Mutating an antibody Fv against ribosomal protein uL22

The target was the bacterial large ribosomal subunit protein uL22.

Target sequence: MPYPSTHRFARIAPRKARLVADMIRGLPVDEAMTALQFSPKRAAWYYKAVLKTAIANAEEADADLSRLFVQESRADEGPTMKRFQPKDRGRAHPIMKRSSHLHIVLDERN

Starting Fv, numbered sequentially along each chain: VH: EVQLVESGGGLVQPGGSLRLSCAASGFTFSDYYMSWVRQAPGKGLEWVSLISKSGRTSYADSVKGRFIISRDNSKNTLYLQMNSLRAEDTAVYYCARHVPLGGMDVWGQGTTVTVSS VL: DIQLTQSPSFLSASVGDRVTITCRASQGYSNMFAWYQQKPGKAPKLLIYGADSLQSGVPSRFSGSGSGTEFKLTISSLQPEDFATYYCQQRTFSSILTFGQGTRLEIK

Predicted starting complex, target first:
């Protein structure tokens, strides 16, 4: 039985988040947690939180945590906020503040 | 009120056997992982064994092969069968209830096991 | 196999002091980390779970922090009732639990 968890509206660009998502895909949860713990990437903080929630959900449903692996790990594009940054002579320059929806699905392996 | 009450402790000779019981009340026993934790006189806490809701078990290396944790959800009771007892098994034995990803939030008062000639 | 080492093993402090107890894991990394308080003749009491979450009914002067191999319990302003022995505990994904050796806190 799969155990999903999602963190919506994470303040990180989807492209950057996907690099971390790729790193943990297919790993047993202990290896995934270790990889996230030692990663310097900002997205690793977000994925560690999502993974922790997914593990808690799995334990509450009586899953065997020793058999859990990351079946799915992805980042979907969230809203992009247009901000204006002050510049010379009072002109504002648009900047894009991207966001992501971060997903993990855990499942038990034989 | 949520409560765990251990029983079955006593004096036993080395090599002997003893069965501990832990009666649960005030909560849905079958919804929780349970553990046994022991504490030798003047010493720290030592985890002994854990059992899941469905009966999956794990054991500390020091007791593996000698102790058997079990539960009877119809009786709201946790058990520890202790075989081949040794002097170093002398301790107060606590029954404890787990929370998900948490620690053990409810403990009994303990039952004393003394293994001595 | 994870070993947990607490430091200090013994601590004497005054009411009102800020106290920090450190727990170091030898290996293994999980967020299933807890802190307990035990008074003489009593069963342990859960203070912190999930490394940094305060258990219901525990005073807010207690807090937990840390990740990886180092975890800390902090008491922001020591009270007379905080005289006790404190234990850290970690649980692996294989449901193996390990306690630290304990830290005895005495009030000056």
């Amino acid at each position: 039985m799969p155990y999903p968890s999602t963190h919506r509206f994470a303040r990180i660009a989807p492209r950057k988040a996907r690099l971390v998502a790729d790193m943990i895909r297919g790993l047993p949860v202990d290896e995934a947690m270790t990889a996230l713990q030692f990663s310097p990437k900002r997205a690793a903080w977000y994925y560690k939180a999502v993974l922790k929630t997914a593990i808690a959900n799995a334990e509450e449903a009586d899953a065997d945590l020793s058999r859990l692996f990351v079946q799915e790990s992805r980042a979907d594009e969230g809203p992009t906020m247009k901000r204006f940054q002050p510049k010379d002579r009072g002109r504002a320059h648009p900047i894009m503040k991207r966001s992501s929806h971060l997903h993990i699905v855990l499942d038990e392996r034989n | 009120e949520v409560q765990l009450v251990e029983s079955g402790g006593g004096l036993v000779q080395p090599g002997g056997s003893l069965r501990l019981s832990c009666a649960a009340s005030g909560f849905t026993f079958s919804d929780y992982y349970m553990s046994w934790v022991r504490q030798a006189p003047g010493k720290g806490l030592e985890w002994v064994s854990l059992i899941s809701k469905s009966g999956r078990t794990s054991y500390a290396d020091s007791v593996k092969g000698r102790f058997i944790i079990s539960r009877d959800n119809s009786k709201n009771t946790l058990y520890l069968q202790m075989n081949s007892l040794r002097a170093e098994d002398t301790a107060v034995y606590y029954c404890a209830r787990h929370v998900p990803l948490g620690g053990m939030d409810v403990w009994g008062q303990g039952t004393t096991v003394t293994v001595s000639s | 196999d994870i070993q947990l080492t607490q430091s200090p093993s013994f601590l004497s402090a005054s009411v009102g002091d800020r106290v920090t107890i450190t727990c170091r894991a030898s290996q293994g990394y999980s967020n299933m980390f807890a802190w307990y308080q035990q008074k003489p003749g009593k069963a342990p009491k859960l203070l912190i779970y999930g490394a940094d979450s305060l258990q219901s009914g525990v005073p807010s002067r207690f807090s937990g922090s840390g990740s990886g191999t180092e975890f800390k319990l902090t008491i922001s302003s020591l009270q007379p009732e905080d005289f006790a022995t404190y234990y850290c505990q970690q649980r692996t994904f294989s449901s193996i639990l390990t306690f630290g050796q304990g830290t005895r806190l005495e009030i000056k």

All structures and binding outcomes here were computed, and none is an experimental finding.

When heavy R56Q/light R91P was introduced, the predicted complex was far weaker than with the starting design, which remained the baseline. Heavy Arg56 had formed a salt bridge with target Asp62 and hydrogen bonds to the backbone of target Asp62 and Ala63, while light Arg91 had paired with target Glu59. The variant could not be placed reliably on the target. Removing positive charges that faced acidic residues was a likely cause, though proline may also have distorted the loop, and neither mutation could be blamed alone.

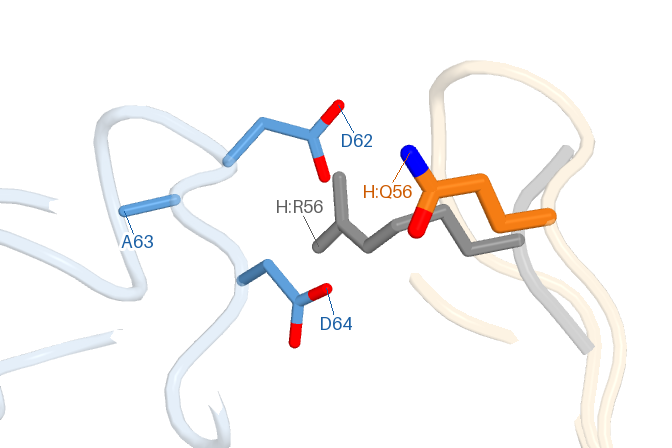
Heavy R56Q is overlaid on the earlier pose beside target Asp62, Ala63 and Asp64, with the old side chain gray, the new one orange and target residues blue. Here and below, any dashes link polar atoms that lie close in one sampled model; the text follows the consensus of the predictions, so the two can differ.

With light N31A in place, the Fv was predicted to bind better, and this variant became the baseline. Light Asn31, in CDR-L1, had only grazed target Met33, Lys48 and Lys52, and alanine made no lasting contact. The contacts did not explain the gain, though a polar group at an interface can cost more to strip of water than it repays.

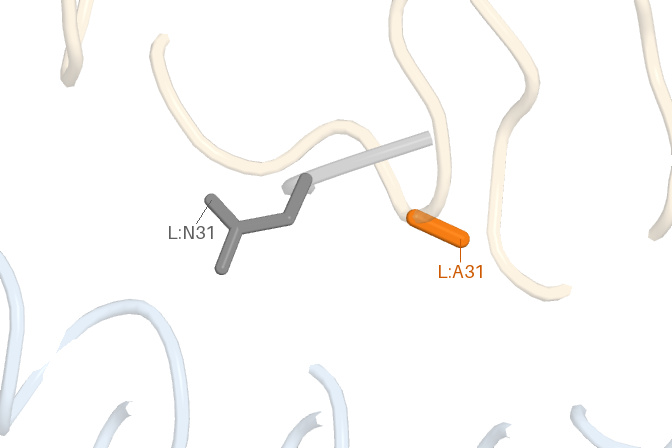
Light N31A is shown with the old binder overlaid on the new pose and no target residue near enough to draw.

With heavy Y33R, the target was engaged less well in the model than by the baseline. Heavy Tyr33 had hydrogen-bonded to target Asp62. Arginine turned instead to target Glu59, making a salt bridge and a hydrogen bond to its backbone, and heavy Lys53 gained a salt bridge with target Glu60. Since target Glu59 already had a partner in light Arg91, the new pairings may have been worth less than the bond surrendered.

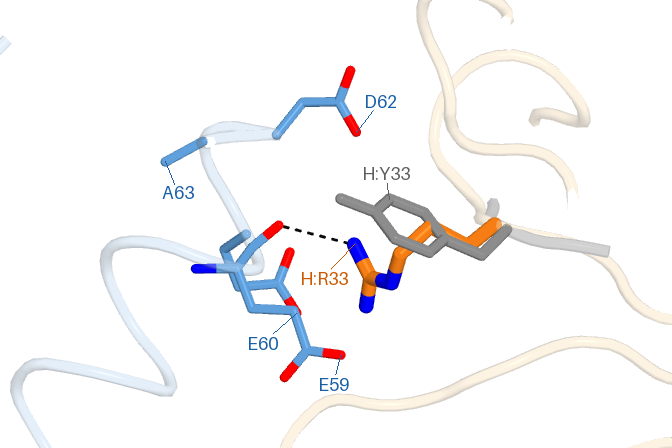
Heavy Y33R is shown with target Glu59, Glu60, Asp62 and Ala63.

The predicted outcome of heavy R56K was a loss of binding. Lysine kept the charge but merely brushed target Asp64, giving up the salt bridge and backbone hydrogen bonds around target Asp62 and Ala63. This suggested that the target loop needed arginine's reach and its broad, hydrogen-donating guanidinium group.

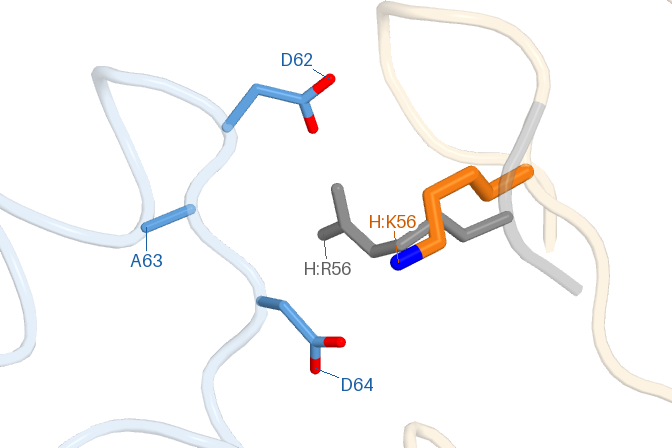
Heavy R56K is shown with target Asp62, Ala63 and Asp64.

The heavy S54T/light S94M variant was computed to bind worse. Heavy Ser54 had hydrogen-bonded to target Asp62 through both backbone and side chain, and threonine kept only the side-chain bond. Light Met94 rested against target Ser66, which serine had hardly reached. The lost backbone bond was a plausible cause, but the mutations were not tested separately.

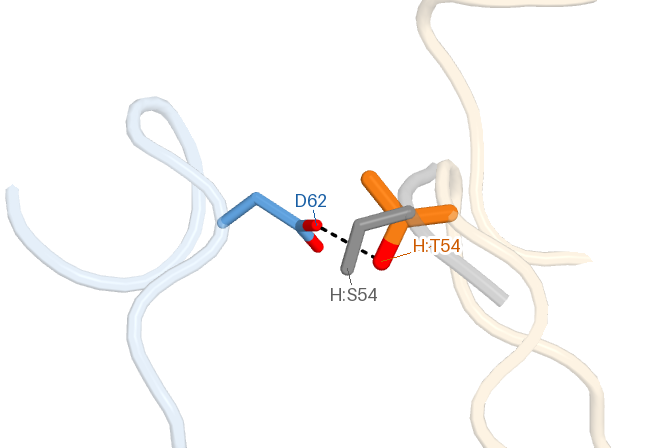
Heavy S54T is shown with target Asp62.

When heavy P100G/light S53N was introduced, the modelled complex was weaker. Heavy Pro100 had lain against target Glu60, whereas glycine only skimmed target Glu59. Light Asn53 came just within reach of target Lys52, which gained a salt bridge with light Asp52. Exchanging rigid proline for flexible glycine may have loosened CDR-H3, although the light mutation could also have contributed.

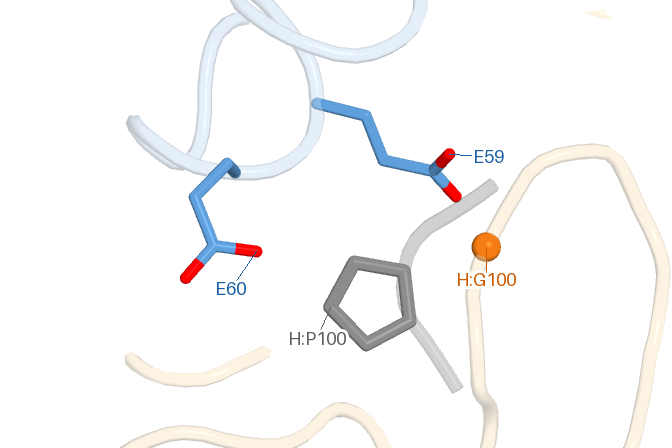
Heavy P100G is shown with target Glu59 and Glu60.

With heavy V99I/light S30E in place, the Fv was expected to bind better, and both mutations joined the baseline. Neither original residue had held a stable contact. Light Glu30 formed a salt bridge with target Lys48 and a backbone hydrogen bond to target Gln37, packing against both. Nearby, the light Gly28 backbone bonded to target Gln37 and light Ala31 settled against target Lys52. Heavy Ile99 only grazed target Glu59, so the acid facing a lysine seemed the likelier contributor, though this variant did not isolate it.

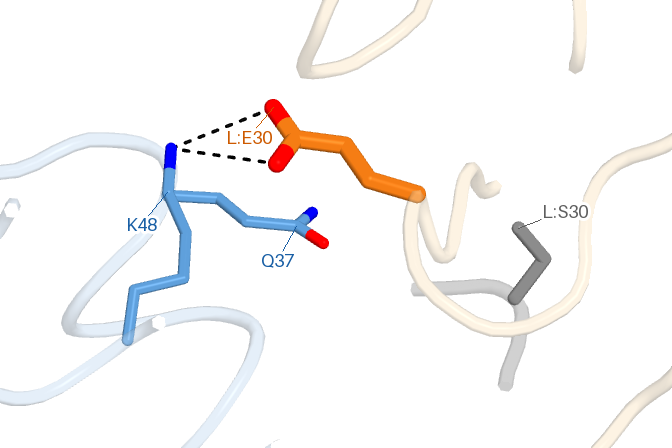
Light S30E is shown with target Gln37 and Lys48, the old binder overlaid on the new pose.

With light E30G/S94G, predicted engagement was worse than the baseline's. Light Gly30 lost the salt bridge to target Lys48, and neither it nor light Gly28 kept a hydrogen bond to target Gln37. Light position 94 stayed marginal to target Ser66. This supported a role for the glutamate, although either glycine could also have added costly flexibility.

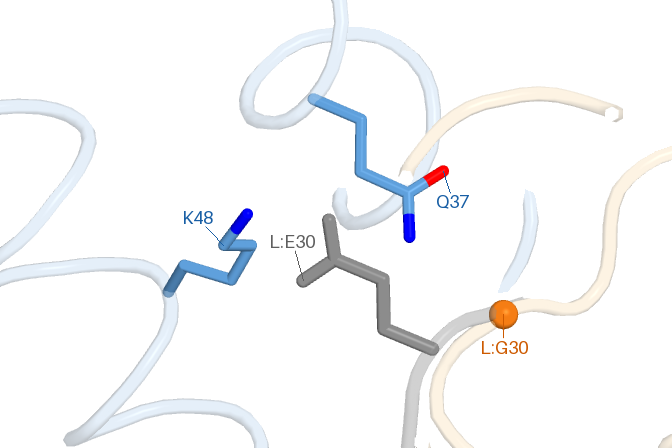
Light E30G is shown with target Gln37 and Lys48.

The computed outcome of light S95D was an improvement, and it was carried into the baseline. Light Ser95 had made no persistent contact, aspartate only brushed target Leu65, and heavy Leu101 stopped packing against target Glu59. These contacts did not account for the gain; an effect on the shape of CDR-L3 was one possibility.

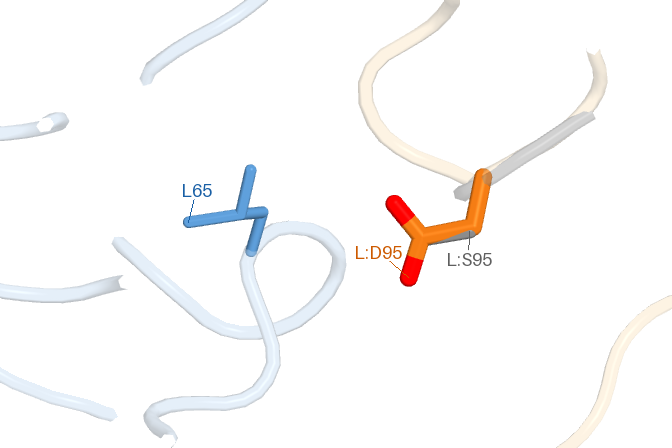
Light S95D is shown with target Leu65.

The heavy S52T variant was predicted to bind about the same and was not kept. Serine and threonine both lay at the fringe of target Asp62, where an extra methyl group apparently made little difference.

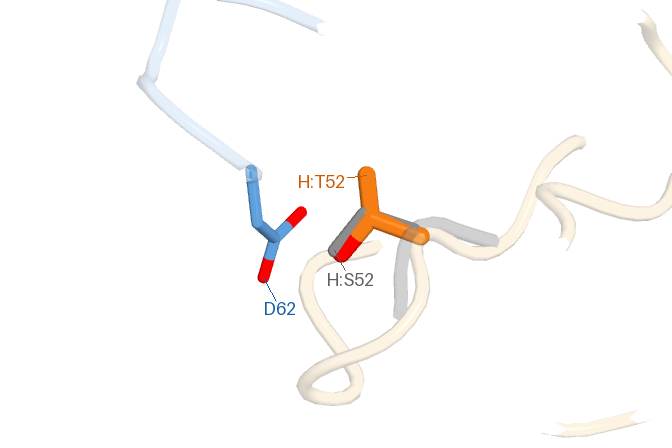
Heavy S52T is shown with target Asp62.

When light F93L was introduced, the predicted complex was far weaker. Light Phe93 had nestled against target Val29, Asp30, Met33 and Ile55. Leucine kept the backbone hydrogen bond with target Ser66 and touched target Leu65, but lost target Met33 and Ile55. Light Glu30 also traded packing on target Gln37 for a salt bridge with target Lys52. The largely hydrophobic patch seemed to need the size and flat face of the ring, which leucine could not supply.

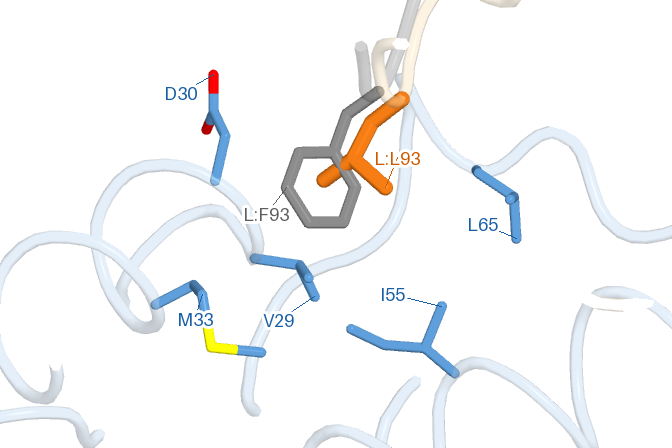
Light F93L is shown with target Val29, Asp30, Met33, Ile55 and Leu65.

With heavy S54N in place, expected binding was about the same, and the baseline stood. Asparagine preserved the backbone and side-chain hydrogen bonds to target Asp62 and packed against it, while heavy Arg56 ceased to pack there. Set beside the earlier threonine variant, this suggested that the bonding pattern mattered more than serine itself.

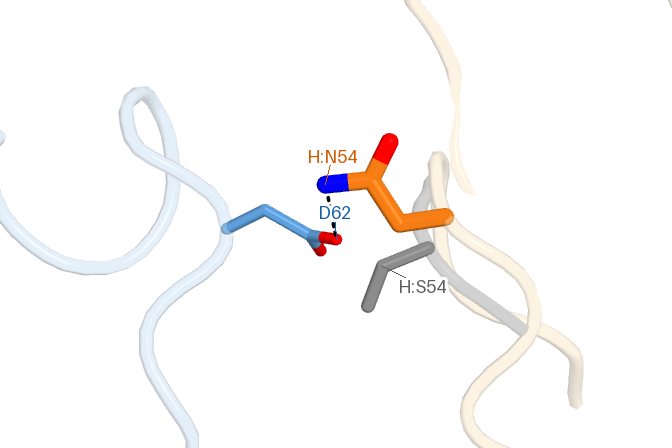
Heavy S54N is shown with target Asp62.

With light I96V, the target was engaged about as well in the model as by the baseline, which was retained. Neither side chain had a regular contact with the target, so trimming a methyl group presumably cost little. Heavy Leu101 regained its packing against target Glu59 without evident benefit.

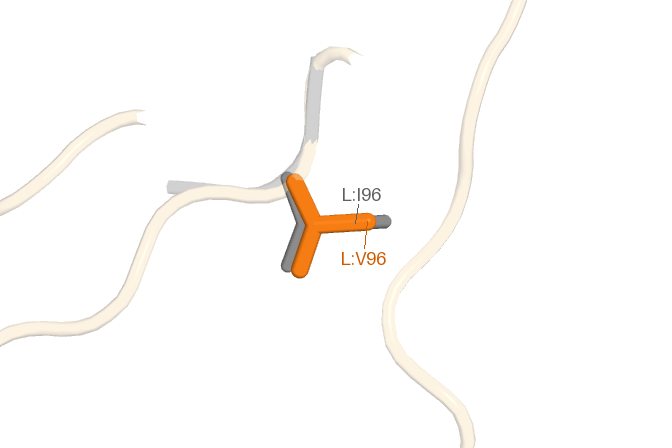
Light I96V is shown with no target residue near enough to draw.

The predicted outcome of light G28N was a large loss. Asparagine only skimmed target Thr34 and Gln37. The backbone hydrogen bonds from light positions 28 and 30 to target Gln37 disappeared, as did the packing of light Tyr29 against target Asp30. Glycine probably allowed a close approach or a backbone shape on which its neighbours depended.

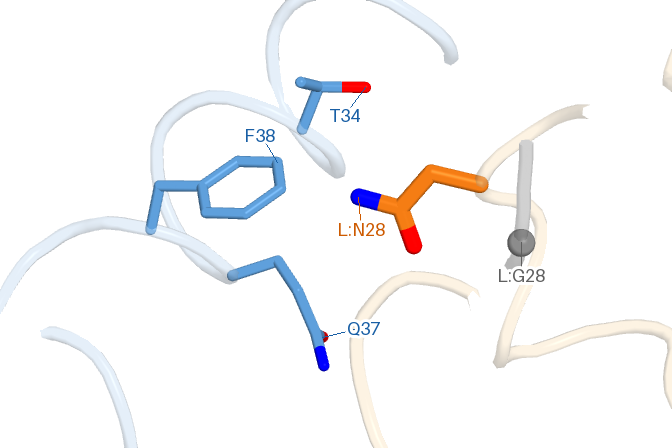
Light G28N is shown with target Thr34, Gln37 and Phe38.

The heavy P100K/light Y29R variant was computed to bind far worse. Heavy Lys100 gained a salt bridge with target Glu60, which proline had only grazed in this baseline. However, light Arg29 exchanged tyrosine's packing against target Asp30 for glancing contacts, and light Ala31 came away from target Lys52. Disturbing CDR-L1, losing proline's rigidity, or both may have outweighed the new charge pair.

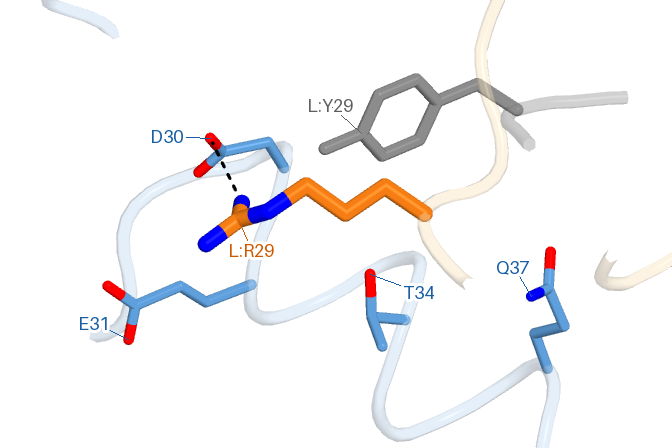
Light Y29R is shown with target Asp30, Glu31, Thr34 and Gln37, the old binder overlaid on the new pose.

When light G28R/R91S was introduced, the modelled complex was far weaker. Light Arg28 lay against target Phe38 but lacked glycine's backbone bond to target Gln37, and light Ser91 lost the salt bridge with target Glu59. Heavy Tyr33 and Arg56 also gave up some contacts. Both positions had been altered in earlier large losses, so either mutation could have been responsible.

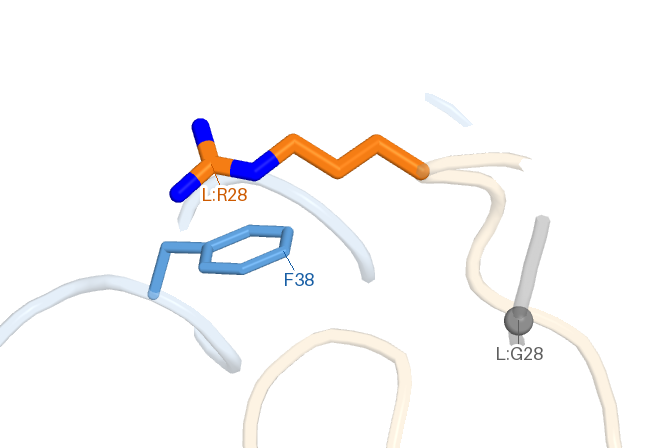
Light G28R is shown with target Phe38, the old binder overlaid on the new pose.

With light D95I in place, the Fv was predicted to bind worse. Isoleucine lost aspartate's faint contact with target Leu65. Heavy Arg56 stopped packing against target Asp62, but that had happened without penalty in heavy S54N. Aspartate thus outperformed both serine and isoleucine for reasons the contacts left unclear.

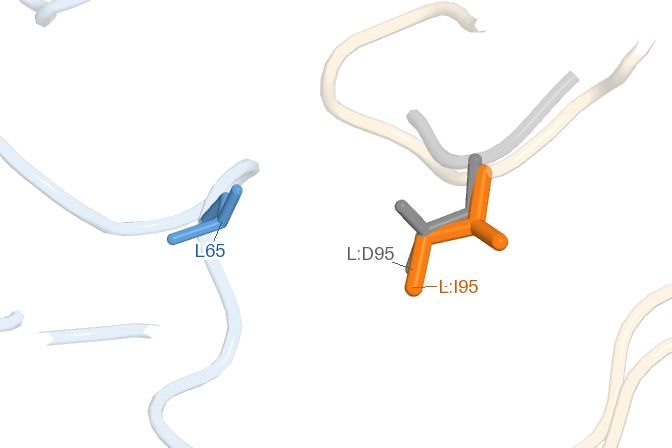
Light D95I is shown with target Leu65.

The best design carried heavy V99I and light S30E/N31A/S95D. It was predicted to bind far better than the starting Fv, with a confidently modelled interface.

Final sequence: VH: EVQLVESGGGLVQPGGSLRLSCAASGFTFSDYYMSWVRQAPGKGLEWVSLISKSGRTSYADSVKGRFIISRDNSKNTLYLQMNSLRAEDTAVYYCARHIPLGGMDVWGQGTTVTVSS VL: DIQLTQSPSFLSASVGDRVTITCRASQGYEAMFAWYQQKPGKAPKLLIYGADSLQSGVPSRFSGSGSGTEFKLTISSLQPEDFATYYCQQRTFSDILTFGQGTRLEIK

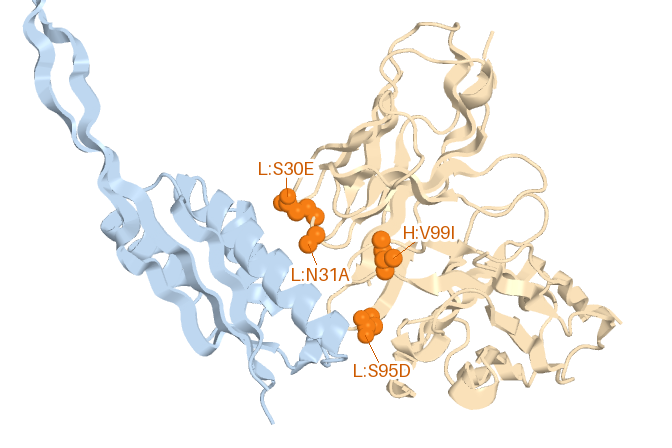
The final complex is shown with the target pale blue, the binder pale orange and the side chains that differ from the start as orange spheres.

Overall, the predictions favored well-placed hydrogen-bond donors and positive charges against the target's acidic stretch from Glu59 to Asp64. These were heavy Tyr33, Lys53 and Arg56, serine or asparagine at heavy 54, and light Arg91. On the hydrophobic surface they favored the aromatic ring of light Phe93, with heavy Leu101 covering target Ile55 and Ala56, although heavy Lys53 and Leu101 were never varied. In CDR-L1 the preferred run was light Gly28, Tyr29, Glu30 and Ala31, which set backbone against target Gln37, an acid opposite target Lys48 and a small side chain beside target Lys52. Aspartate was preferred at light 95, and conservative changes were tolerated at heavy 52 and light 96.

The predictions disfavored adding a side chain at light 28, shrinking light Phe93, and placing lysine at heavy 56 or arginine at heavy 33. Replacing heavy Pro100 or light Arg91 also fared badly, though only paired mutations tested them. New salt bridges did not rescue variants that gave up established hydrogen bonds or close packing.